Engineer: The target is tRNA pseudouridine(55) synthase from Mesangiospermae, possibly just one domain: MVKGYTGVFRIGEATSTWDADSPIIQREPWEHIKDEDIKKGAASFCGEIWQVPPMFSAIKVGGEKMYEKARRGETVELSPRRISIFRFDIERSLEDRQNLIFRVTCSKGTYIRSLCADLGKALGSCAHLTALRRDLIGKYSVDDAWDFQELQEQITKSYF

The starting minibinder is: SEYEEEIRAFENEIKRLAKKMKSLRKQLQEAPDSDEKERAKIRRDMDMVRLQMLEYAAMIKAIRKAMAQ

A model of the two together, with the target as the first chain:
């Protein structure tokens, strides 16, 4: 089953949950990361890859869900799981260059928090997920309409 | 037309979200640099508004493409 998501992640900052539900615990330089690095990095995750699930997940280890262990301050090493990334489009936000806007289509069982953290590491920095939306299923196809640069420019010109 | 009514509805939502974005930008400018938790919350809200605006803009573009067929 294929799932689609659109979201934002922030490079140079990481959290323990790999999303914005927890405080920033790590900061890394990010200004050296160029747009071509971001596109090459995202492309490297397309296909079948191995992904380590986030510690704050519903995955069971020893008969107990991982978020229960994390809440007690316990840690455990999680095994990588095989997932597929079919499409991973990404673009730097025109408003805040530390933010990357992405759209991804992927297999069931993919953790977008893990994908964001892994990309941040691949870029020589860190990252966490700040916003996530499951793609809407509507009566119109929007795949051809998603051009991040064009849409961001249109919104700025028309409404700001 | 039905297409034009749908476009107008999305445009009105983008206008509302743009006003919310302007308010959030002001809140971020006014938040103390030392208040990392408040600033992160404001940035998260801004990110969600930005995604909603992008989605609605993409829907308008798709509707206009459908109109041209």
């Amino acid at each position: 089953m294929v799932k689609g998501y659109t979201g934002v992640f922030r490079i140079g900052e990481a959290t323990s949950t790999w999303d914005a539900d927890s405080p920033i615990i790590q900061r890394e330089p990010w200004e050296h990361i160029k747009d071509e690095d971001i596109k090459k990095g995202a492309a490297s995750f397309c296909g079948e890859i191995w992904q380590v699930p986030p510690m704050f997940s519903a995955i069971k280890v020893g008969g107990e869900k991982m978020y229960e262990k994390a809440r007690r301050g316990e840690t455990v090493e999680l095994s990588p799981r095989r997932i597929s990334i079919f499409r991973f489009d990404i673009e730097r936000s025109l408003e805040d260059r530390q933010n990357l806007i992405f759209r991804v289509t992927c297999s069931k069982g993919t953790y977008i928090r893990s994908l964001c953290a892994d990309l941040g590491k691949a870029l020589g920095s860190c990252a966490h997920l700040t916003a996530l939306r499951r793609d809407l299923i509507g009566k119109y196809s929007v795949d051809d309409a998603w051009d991040f640069q064009e849409l961001q420019e249109q919104i700025t010109k028309s409404y700001f | 037309s039905e297409y034009e009514e749908e476009i107008r509805a999305f445009e009105n939502e983008i206008k509302r979200l743009a006003k919310k974005m302007k308010s959030l930008r002001k809140q971020l400018q006014e938040a103390p640099d030392s208040d990392e938790k408040e600033r992160a919350k404001i940035r998260r809200d801004m990110d969600m508004v930005r995604l909603q605006m992008l989605e609605y803009a993409a829907m308008i573009k798709a509707i206009r493409k459908a109109m041209a067929q």

Analyst: All structures and outcomes here come from computed predictions, not from measurements of binding.

Engineer: What does the first step, K61D/R64H, do?

Analyst: Predicted binding is weaker, so the starting design remains the parent. K61 rests against target A145 and forms a salt bridge with target E150, while R64 has no consistent partner. The mutant cannot be placed reliably. Aspartate might repel E150, but the two mutations are not separated.

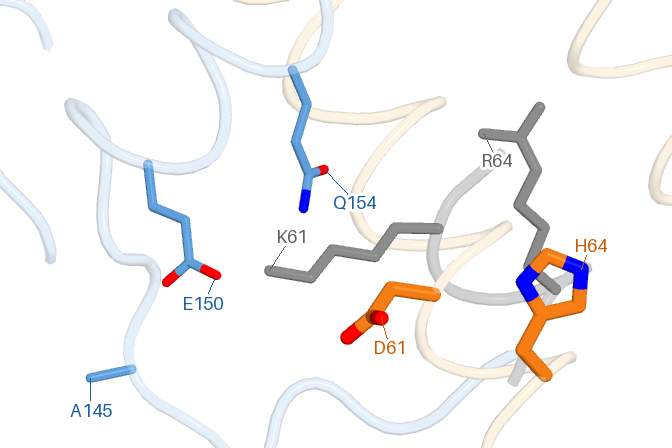
K61D/R64H near target A145, E150 and Q154, with old side chains gray, new ones orange and target residues blue. Here and below, any dashes link polar atoms that lie close in one sampled model; the text goes by what most predictions agree on, which may be fewer bonds.

Engineer: And K15L/A18L, in the first helix?

Analyst: This design is predicted to bind much more tightly and becomes the parent. L15 keeps the lysine's contact with target Y159, while L18 reaches both Y159 and F160, where alanine met only F160. Fuller hydrophobic coverage of these rings plausibly helps, although binder M21, K22 and R25 lose contact with F160.

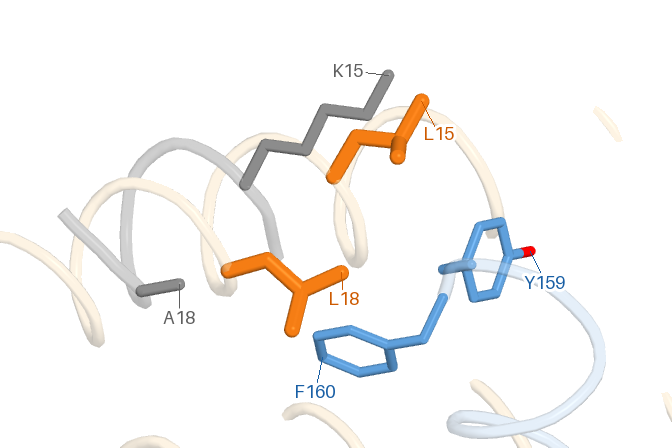
K15L/A18L beside target Y159 and F160.

Engineer: How does I14L fare?

Analyst: Predicted binding is about the same, and I14 stays. Leucine still touches target Y159 and adds target I155, without evident benefit.

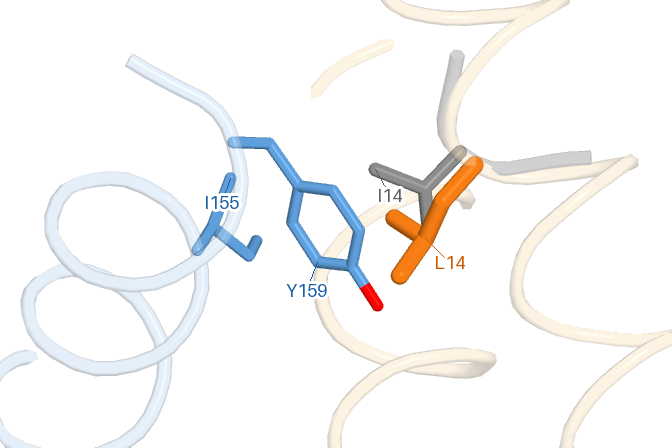
I14L with target I155 and Y159.

Engineer: What about E55N, in the second helix?

Analyst: Predicted binding is far weaker, so it is dropped. E55 forms a salt bridge with target R133, hydrogen-bonds to the target's L136 backbone and lies against L136 and W146. Asparagine offers only a hydrogen bond to target D135, probably lacking both the reach and the charge for this site.

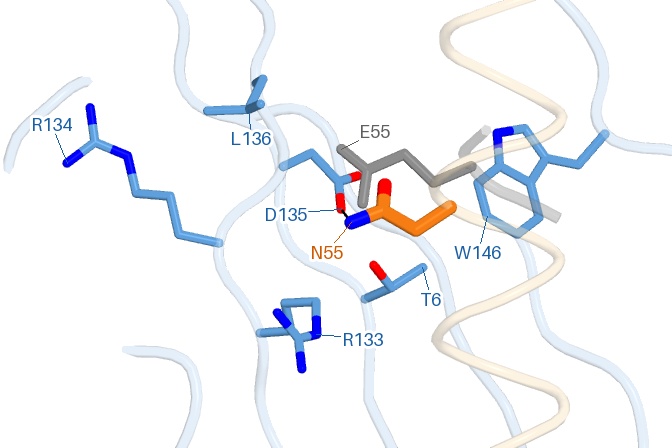
E55N among target R133, D135, L136 and W146.

Engineer: What happens with L15I?

Analyst: It is predicted to bind much more weakly, and L15 stays. Isoleucine only grazes target Y159, and binder R50, Q52 and Y56 lose contacts too. Branching next to the backbone may suit this helical position poorly.

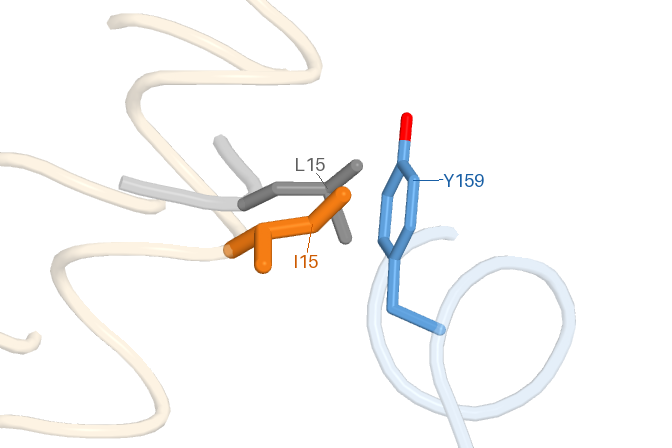
L15I next to target Y159.

Engineer: And R43H?

Analyst: Much weaker predicted binding leaves the parent unchanged. R43 lies along the target's acidic loop residues E95 and D96, whereas the histidine variant has no dependable placement. A long, positive side chain likely complements that loop better than a short, mostly neutral ring.

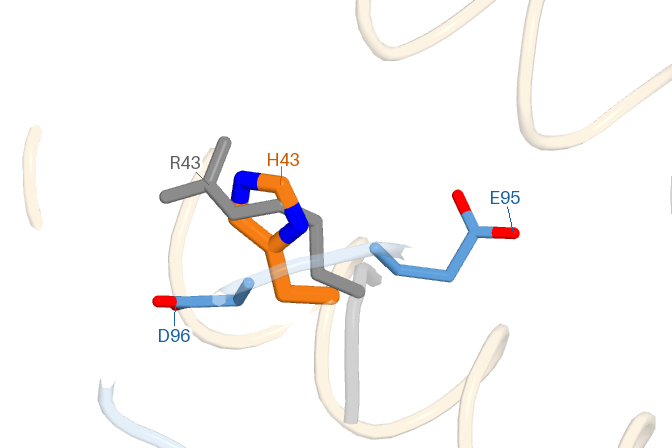
R43H beside target E95 and D96.

Engineer: What does A58Q do?

Analyst: The mutant is predicted to bind far more weakly and is discarded. A58 nestles among target V142, W146 and L151. With glutamine the binding arrangement is uncertain, suggesting that this hydrophobic spot cannot accommodate a larger polar group.

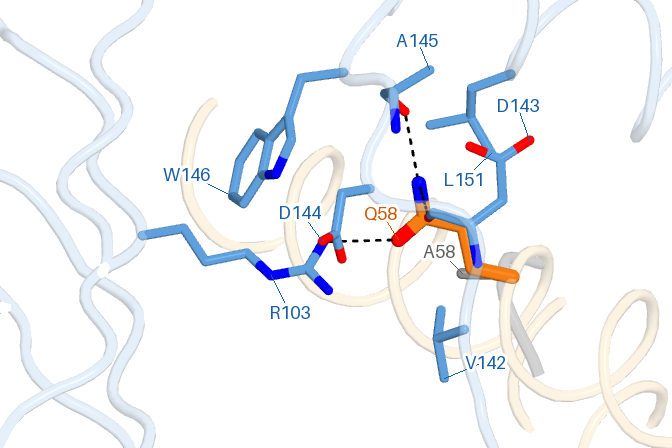
A58Q among target V142, W146 and L151.

Engineer: How about R25K?

Analyst: Predicted binding hardly changes, and R25 is kept. Its salt bridge with target E95 disappears and lysine finds no lasting partner, so that bridge seems dispensable.

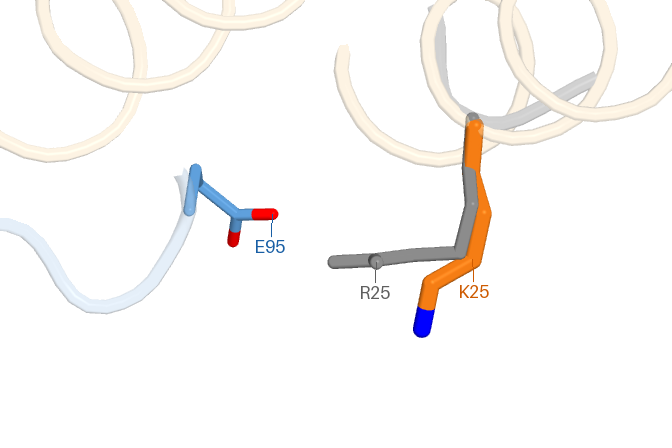
R25K near target E95.

Engineer: The next step is Q52E.

Analyst: Predicted binding is stronger, making this the parent. Both side chains lean on target R133. A negative charge near that arginine may help, though no salt bridge from E52 appears. Elsewhere, binder E55 gains contact with target D135, and binder M59 loses target Y140.

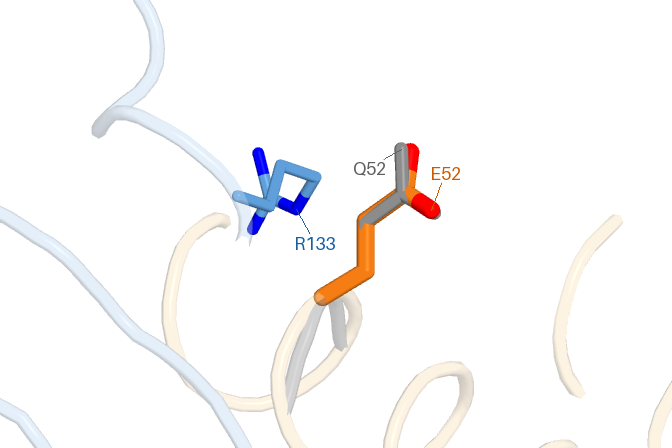
Q52E beside target R133.

Engineer: What comes of M48N/Y56V?

Analyst: The pair is predicted to bind much more weakly, and neither mutation is kept. M48 covers target G7, V8 and A131, and Y56 touches target L136. No trustworthy complex emerges for the mutant. Either change could cost nonpolar packing, so the blame cannot be assigned.

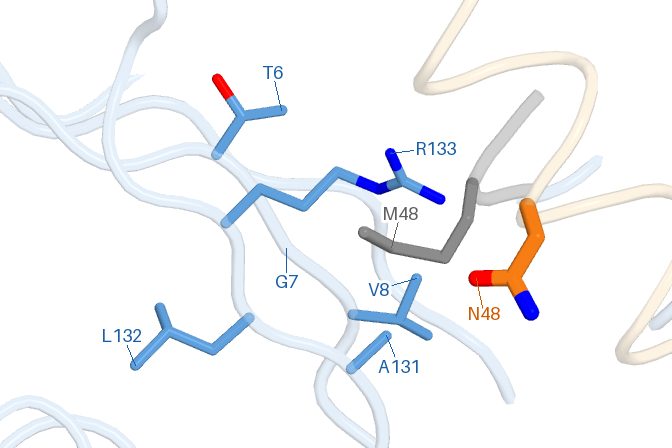
M48N with target G7, V8 and A131.

Engineer: And L15K, restoring the starting residue?

Analyst: Predicted binding is essentially unchanged, so L15 remains. Lysine also contacts target Y159, presumably through its hydrocarbon stem, and like leucine it has no branch next to the backbone. This points to A18L as the main source of the earlier gain.

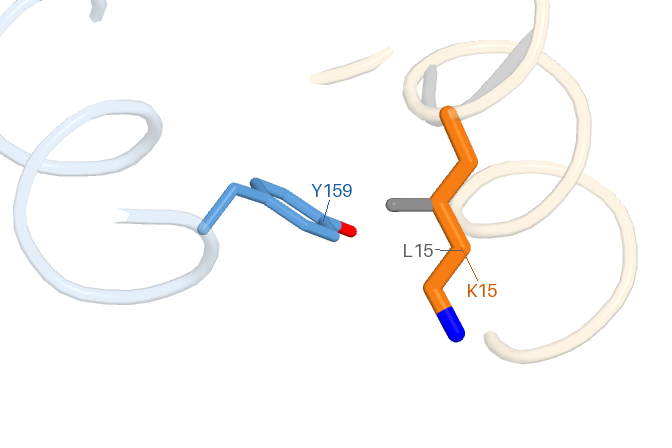
L15K next to target Y159.

Engineer: What about D47F?

Analyst: Predicted binding becomes far weaker, and D47 stays. The aspartate hydrogen-bonds to target S93 and N99 and touches I101. Phenylalanine cannot make those bonds and may crowd the site, though the mutant's position is too uncertain to tell.

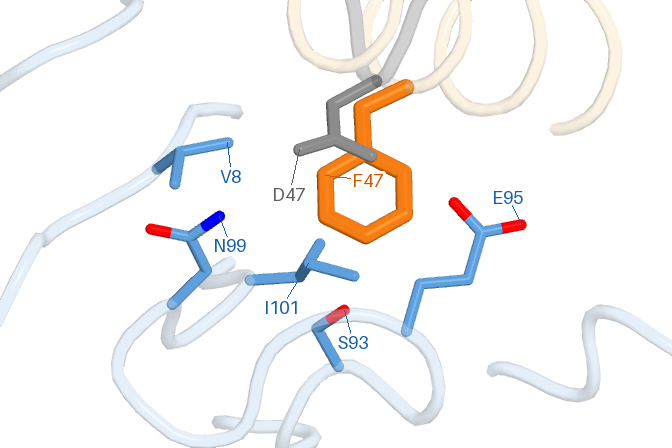
D47F among target S93, N99 and I101.

Engineer: How does R50T/I63Y compare?

Analyst: It is predicted to bind far more weakly than the parent and is dropped. R50 forms a salt bridge with target E91, hydrogen-bonds to Q152 and touches L94, while threonine merely brushes target I101. I63 rests on target Y140, but tyrosine holds no stable contact. The binder also shifts, and its E6 loses target K139 and Y140. Either mutation could be responsible.

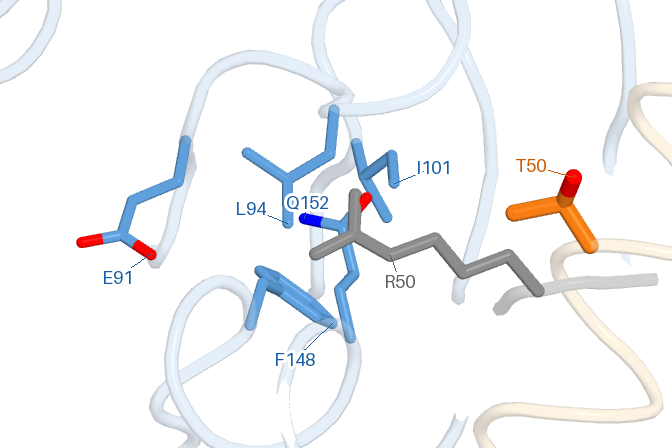
R50T with target E91, L94, I101 and Q152.

Engineer: And A40Q?

Analyst: This one is predicted to bind more tightly and becomes the parent. Alanine has no regular partner, whereas glutamine reaches target R10, plausibly extending the interface. Other contacts rearrange too, with binder F10 gaining target Y140 and binder E6 losing its bridge to target K139, so the benefit may not be purely local.

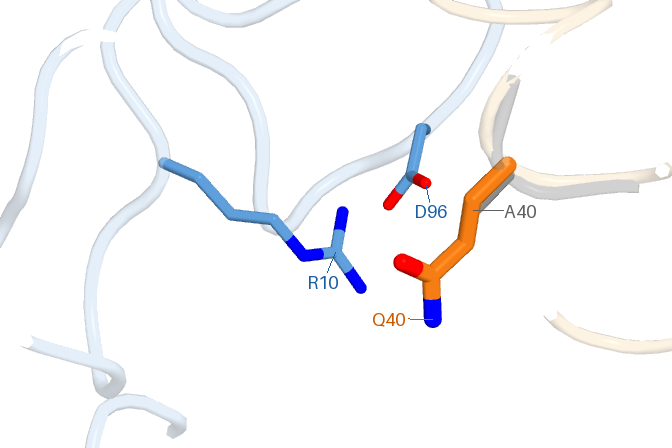
A40Q near target R10 and D96.

Engineer: What does L51V do?

Analyst: Predicted binding is much weaker, so L51 is retained. Leucine sits against target T6, G7 and I101. Valine loses G7, and binder E55 loses target T6. The shorter side chain probably underfills this patch on the target's strands.

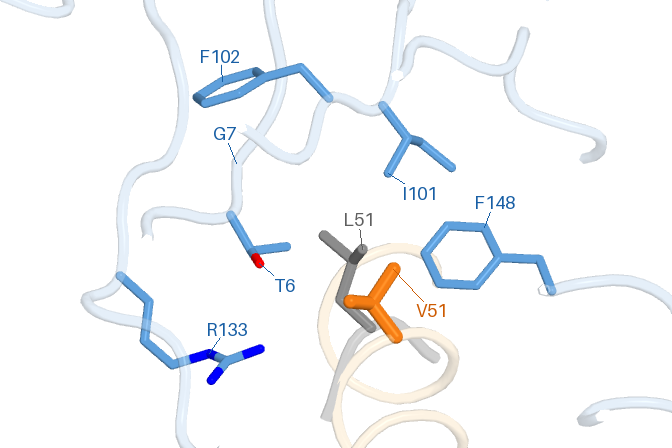
L51V against target T6, G7 and I101.

Engineer: What about E52Q/A58R?

Analyst: Far weaker predicted binding rules the pair out. In the parent, E52 touches target L136 and A58 fits against target V142, W146 and L151, but the mutant has no well-defined placement. Arginine may crowd that site, as suspected for glutamine, yet E52Q also undoes an earlier gain, so both may contribute.

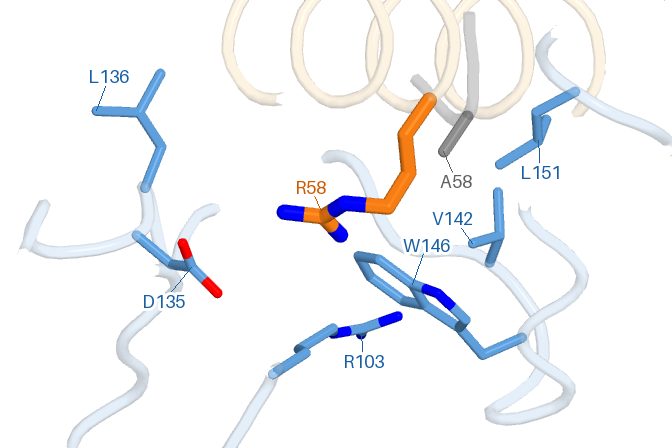
A58R among target V142, W146 and L151.

Engineer: And I14V/K61R?

Analyst: Predicted binding stays roughly level, and the parent stands. Valine preserves the contact with target Y159. Arginine, like lysine, touches target A145 and pairs with E150, and it adds a hydrogen bond to the A145 backbone.

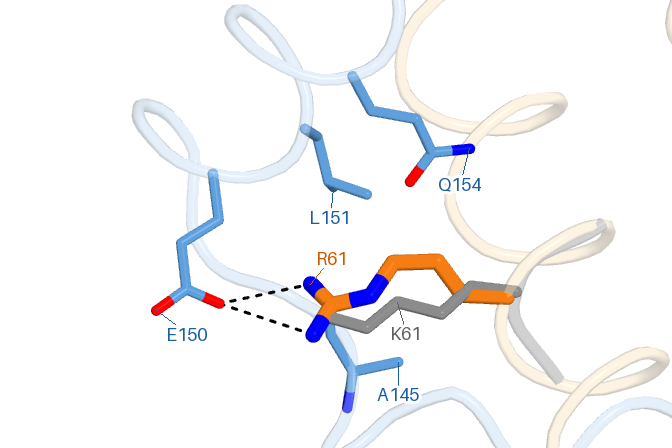
K61R beside target A145 and E150.

Engineer: Which design is best overall?

Analyst: The one carrying K15L/A18L/A40Q/Q52E, which has a confidently modelled interface and is predicted to bind much more tightly than the start: SEYEEEIRAFENEILRLLKKMKSLRKQLQEAPDSDEKERQKIRRDMDMVRLEMLEYAAMIKAIRKAMAQ

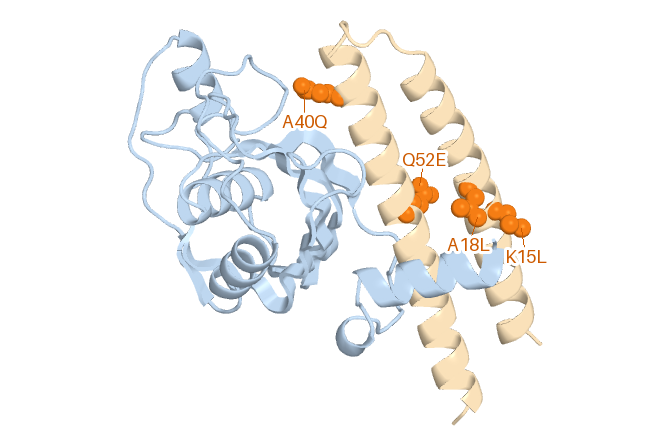
The final complex, with the target pale blue, the binder pale orange and the side chains changed by K15L/A18L/A40Q/Q52E as orange spheres.

Engineer: So what does this target want from a binder?

Analyst: The predictions favor a closely fitted hydrophobic core on the binder's second helix: leucine at 51 against the target's strands and small alanine at 58 against target V142, W146 and L151. Binder M48 and L54 add packing, though neither is tested alone. On the first helix, they favor leucine at 18 over target Y159 and F160, with leucine or lysine at 15.

Around that core, they favor matched polar groups: arginine at 43 by target E95 and D96, aspartate at 47 for target S93 and N99, glutamates at 52 and 55 near target R133 and L136, and glutamine at 40 for target R10. Positive residues at 50 and 61, facing target E91 and E150, also look useful, but that evidence comes from paired mutations.

Binder positions 14 and 25 tolerate conservative swaps. The predictions argue against isoleucine at 15, bulk at 47 or 58, and shorter side chains at 43, 51 or 55.